# Designing a minibinder against a DUF3775 protein

The target is a DUF3775 domain-containing protein from Eubacteriales.

Target sequence: MNFTDEKDYIMRMIKETIRVLFVVAFGEKYVSVELENKYEVSGKNLKDFLDMIDVGQINEAENLFLDSMDYTNKEAVMAGALFYEHINEKDNEFLTSNNYTREEVLSGFQQLLEQSGYHDLICLVKEEE

Starting minibinder: QIIYSEEAVKEYLALIREAAEKGDKEALRELKANWLEYAYSVRDPGLMREARDVQREMFRALQ

All structures here are computed, and effects on binding are inferred from how the modelled interfaces score, not from measurements.

## The face of binder helix 2

The first design, L36A+A39G, scores below the starting binder. Both changes shrink side chains on helix 2. Binder L36 grazes target S107, Q110 and Q111, whereas alanine makes no lasting contact. A39 rests against target Q111, which glycine only skims. Binder Q55 also loses its hydrogen bond to that glutamine, though binder Y40 and R43 gain contacts. Lost packing or glycine's low helix propensity could be responsible, but the two changes cannot be separated.

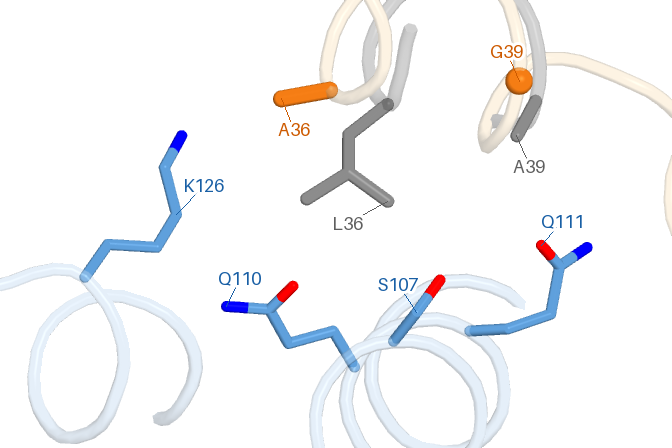
L36A+A39G beside target S107, Q110 and Q111, with old side chains gray, new ones orange and target residues blue. Here and below, any dashes link polar atoms that lie close in one sampled model; a bond that most other predictions lack is treated as absent in the text.

N34Q+L36H is a better predicted binder than the start and becomes the incumbent, the design on which further changes are made. Position 34 stays out of the interface with either residue. H36 hydrogen-bonds to target S107 and E114 and lies against Q110, while the backbone of binder A39 gains a hydrogen bond to target Q115. Binder Y40 and Q55 both let go of target Q111. A polar side chain plausibly suits this polar patch better than leucine, although N34Q may contribute too.

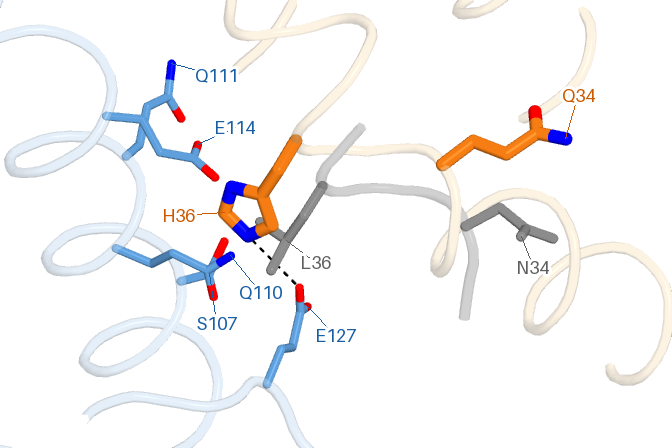
N34Q+L36H with target S107, Q110, Q111 and E114.

With W35Y+V42G, predicted binding is greatly reduced. In the incumbent, W35 brushes target S107 and Q111, and V42, in the following loop, brushes target Q115. The variant cannot be placed reliably on the target. Such light contacts do not explain so large a loss; a smaller ring or a more flexible loop might disturb the binder's own shape.

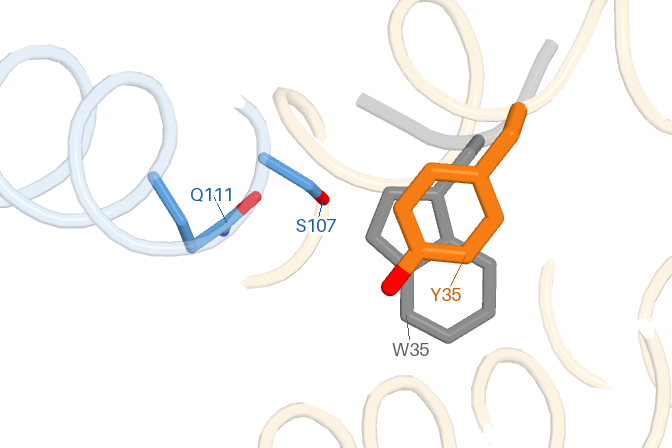
W35Y near target S107 and Q111.

## The face of binder helix 3

Q55H+F59K scores far below the incumbent. On helix 3, Q55 hydrogen-bonds to target S107, and the F59 ring lies against target E103 and E104. Lysine might seem a natural partner for those glutamates, but their side chains also offer hydrocarbon surface for a ring to cover. The variant has no dependable bound structure, and neither change can be singled out.

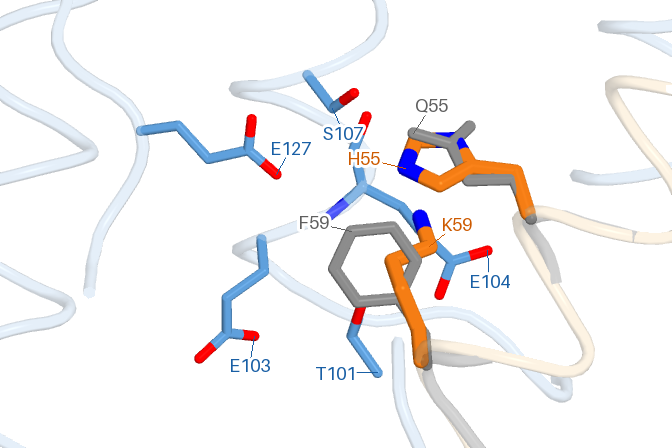
Q55H+F59K overlaid on the earlier design's pose, with target T101, E103, E104 and S107.

Q55K is predicted to strengthen binding. Where the incumbent's glutamine hydrogen-bonds only to target S107, lysine bonds to both S107 and Q111. Its longer, flexible side chain probably lets the terminal ammonium group reach both acceptors. Because it comes alone, this change can take the credit, and the incumbent now carries N34Q+L36H+Q55K.

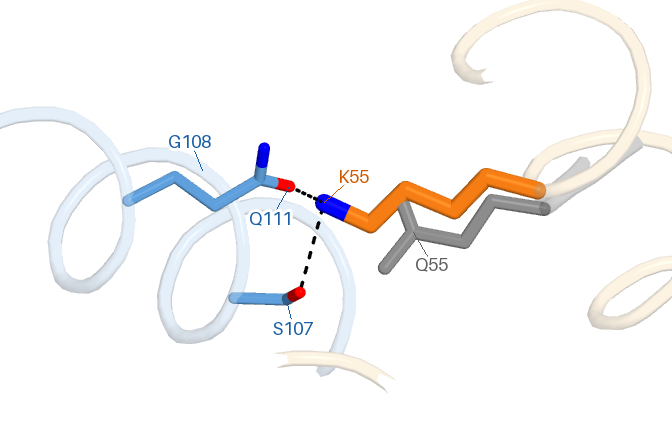
Q55K with target S107, G108 and Q111.

R49Q makes a much poorer predicted binder. R49 leans on target N63 and forms a salt bridge with D67, while the shorter, neutral glutamine holds on to neither. On helix 2, binder H36 also loses its hydrogen bond to target S107, and binder A39 its packing against target Q111. Polarity alone seems insufficient at position 49, which probably needs arginine's charge, its reach, or both.

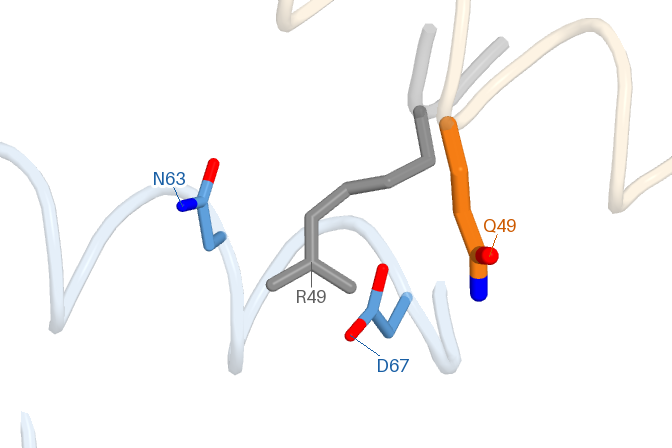
R49Q beside target N63 and D67.

R60T is predicted to weaken binding severely. R60 lies against target N99, hydrogen-bonds to both its backbone and its side chain, and forms a salt bridge with target E104. With threonine, no trustworthy binding arrangement emerges. Arginine's guanidinium group can engage a target loop and helix at once, a job likely beyond a short, uncharged residue.

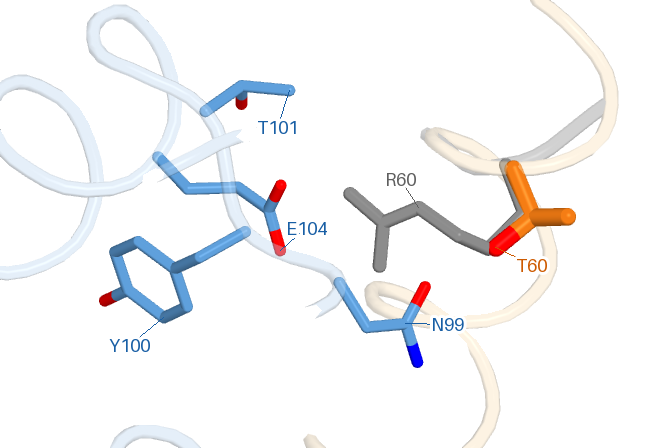
R60T overlaid on the earlier design's pose, with target N99, Y100, T101 and E104.

For R49L, predicted binding is sharply reduced. The binder settles in a different pose, where leucine only skims target S107 and Q111 instead of meeting N63 and D67. Polar glutamine and hydrophobic leucine both fare badly here, which supports the inference that the salt bridge to target D67 matters.

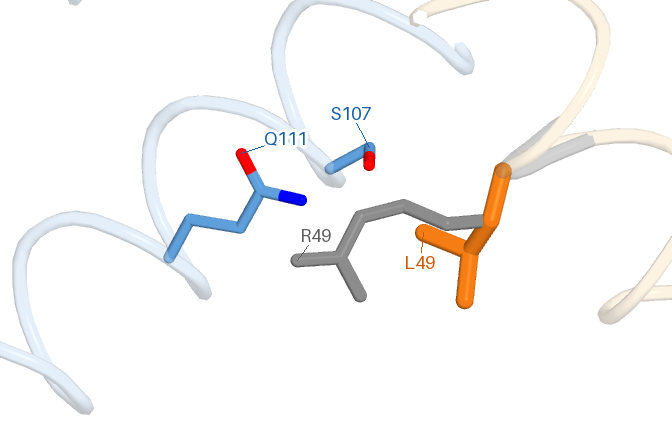
R49L near target S107 and Q111, with the old binder overlaid on the new pose.

F59L scores far below the incumbent. Phenylalanine covers target E103 and E104, whereas leucine sits against target N99 in a rearranged complex. Since leucine is also hydrophobic, the size and flat face of the ring probably count for more than hydrophobicity alone. That reading also fits the earlier design containing F59K.

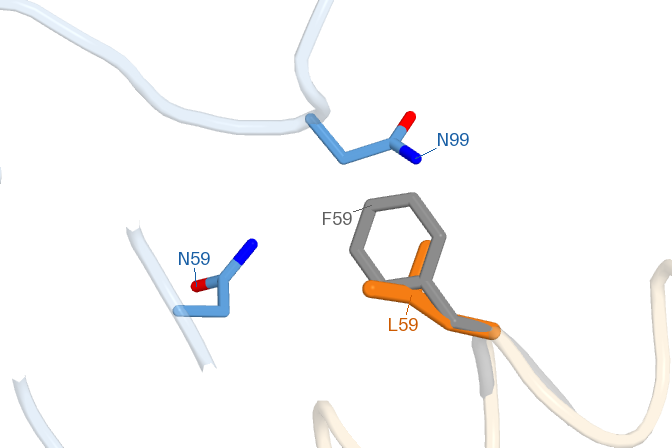
F59L near target N59 and N99, with the old binder overlaid on the new pose.

## Across both helices and the adjoining loops

H36D+R56I is predicted to diminish binding greatly. Binder R56, on helix 3, hydrogen-bonds to target N59 and N63, including the N59 backbone, and pairs with target E62. Isoleucine can make none of these polar links and simply rests against target N59 in an altered pose. D36 gives up histidine's bonds to target S107 and E114 and only grazes T101. Both helices lose contacts, so the cost cannot be divided between them.

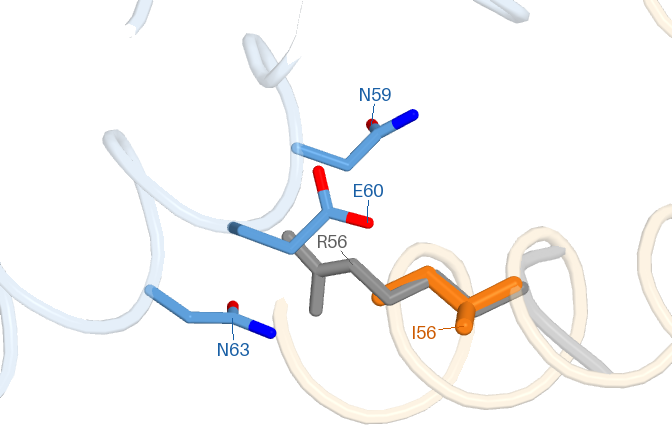
R56I near target N59, E60 and N63, with the old binder overlaid on the new pose.

W35T+H36Q is a far poorer predicted binder. In the current incumbent, W35 hydrogen-bonds to target Q111; threonine finds no lasting partner. Q36 has only glancing contact with target Q110, E114 and I122. The salt bridge from binder K32 to target E103 and the bond from binder K55 to target S107 also disappear, and new packing by binder M48, F59 and Q63 does not compensate. Both designs that replace W35 fare badly, hinting that tryptophan matters, but each carries a second change.

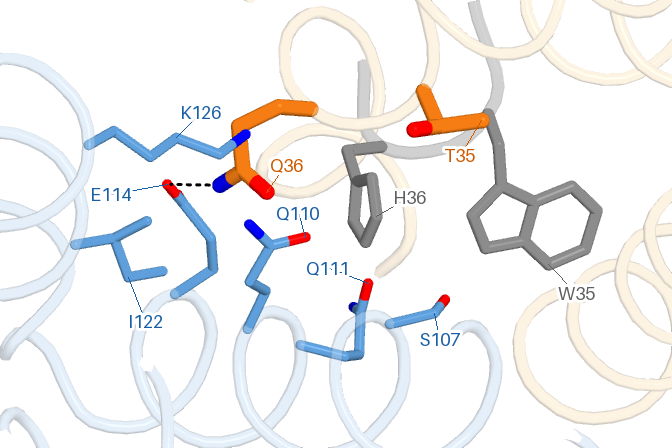
W35T+H36Q with target S107, Q110, Q111, E114 and I122.

With R52K+Q63V, predicted binding is much reduced. R52, on helix 3, hydrogen-bonds to target N63, lies against L66 and forms a salt bridge with D67. The variant binds in another arrangement, with K52 meeting target E62, Y100 and E104 instead. At the binder's C terminus, Q63 only brushes target Y100 and T101, and valine loses even that. Lysine preserves the charge, so arginine's shape and hydrogen-bond geometry may matter, though Q63V cannot be excluded.

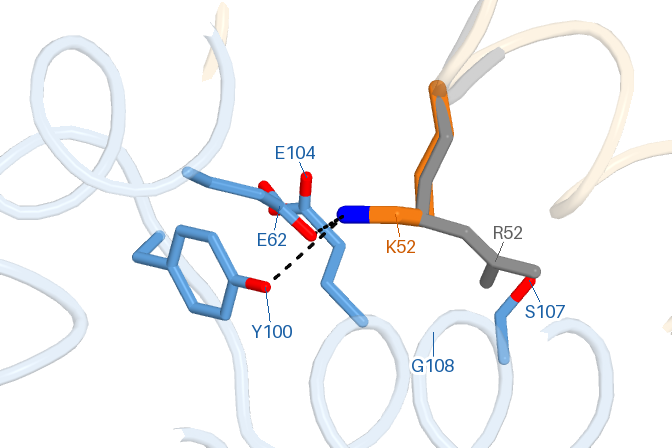
R52K near target E62, Y100 and E104, with the old binder overlaid on the new pose.

H36D+A39E scores far below the incumbent. The variant's position on the target is too uncertain to assign contacts. In the incumbent, H36 bonds to target S107 and E114, while A39 fits against target Q111 and bonds through its backbone to Q115. Glutamate may crowd a site suited to alanine, or two added carboxylates may together be unwelcome near target E114.

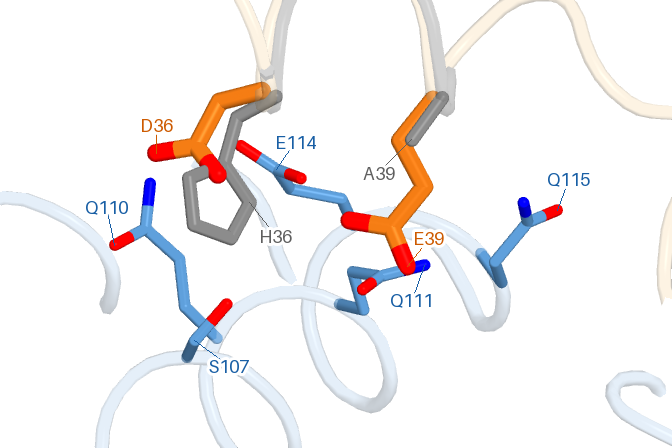
H36D+A39E overlaid on the earlier design's pose, with target S107, Q110, Q111, E114 and Q115.

R43S+K55Q is predicted to weaken binding. In the loop between the helices, serine loses the hydrogen bond that R43 makes to target Q115. Glutamine at position 55 keeps the bond to target S107 but drops the one to Q111. Binder W35 and A39 also lose contacts with target Q111, and binder R60 loses its bond to the backbone of target N99. Undoing Q55K could account for the decline, so the value of R43 remains unclear.

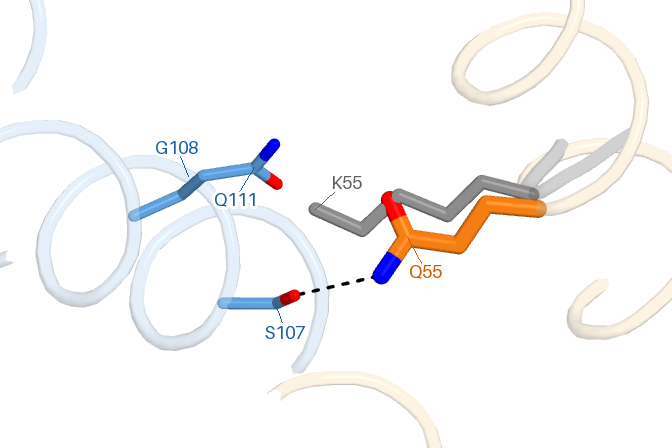
K55Q with target S107, G108 and Q111.

H36E leaves predicted binding about unchanged, and the incumbent is retained. Glutamate merely grazes target Q110, giving up histidine's hydrogen bonds and packing, and binder W35 and A39 lose contacts as well. Possibly in compensation, binder Y40 gains a hydrogen bond to target H119 and binder M48 settles against target Q115. Histidine's contacts therefore appear replaceable, and negative charge at position 36 is unlikely by itself to explain the two H36D designs.

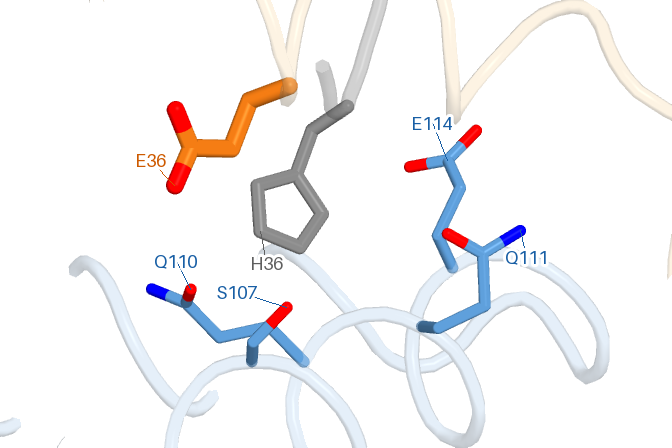
H36E with target S107, Q110, Q111 and E114.

R52K+R60Y is a much poorer predicted binder. The complex rearranges: K52 leaves target N63, L66 and D67 for E62, Y100 and E104, while Y60 leaves target N99 and E104 for N63 and D67. The two positions roughly trade patches, showing that plausible new bonds need not add up to a better interface. The result agrees with the other replacements of these arginines, without isolating either change.

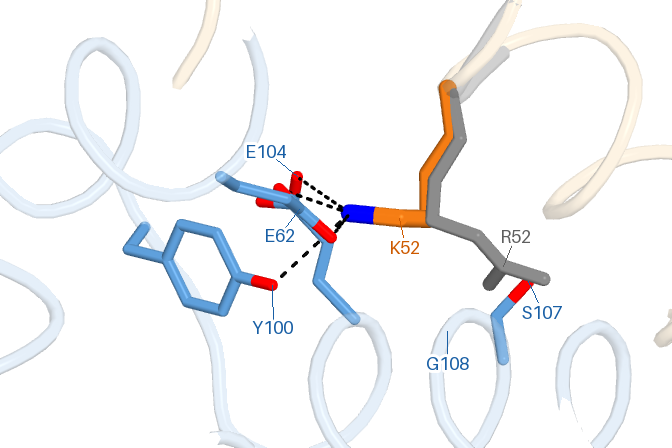
R52K beside target E62, Y100, E104 and S107, with the old binder overlaid on the new pose.

## The whole interface

The best design overall carries N34Q+L36H+Q55K. It scores far above the start, and its interface is predicted with confidence.

Final sequence: QIIYSEEAVKEYLALIREAAEKGDKEALRELKAQWHEYAYSVRDPGLMREARDVKREMFRALQ

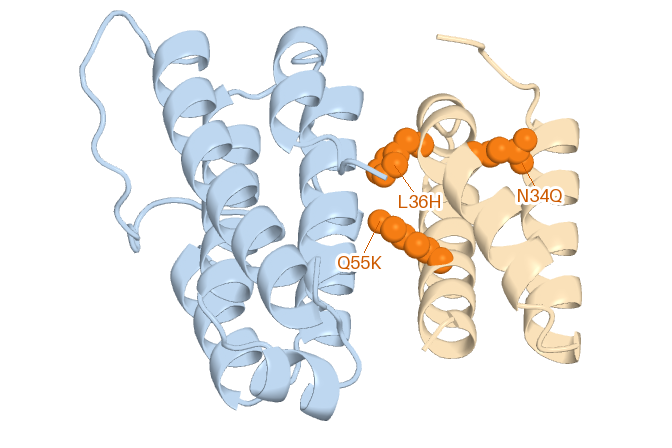
The final complex, with the target pale blue, the binder pale orange and the side chains of N34Q+L36H+Q55K as orange spheres.

The predictions favor a binder whose helix 3 presents long, basic side chains to the target's acids and amides. Binder R49 and R52 meet target N63 and D67, binder R56 meets target N59, E62 and N63, and binder R60 meets target N99 and E104. Single changes support arginine at 49 and 60, while the evidence at 52 and 56 comes only from paired changes. Single changes also favor lysine over glutamine at 55, bridging target S107 and Q111, and phenylalanine over leucine at 59, against target E103 and E104.

On helix 2 the preferences are less certain. They point to tryptophan at 35 and alanine at 39, both beside target Q111, and to histidine or glutamate at 36. Position 34 has no evident interface role. For predicted binding, avoid shortening or neutralizing the helix 3 arginines, assuming that lysine can stand in for them, or removing the ring at 59. More tentatively, avoid smaller residues at 35, aspartate at 36, glutamate at 39 and glycine at 39 or 42.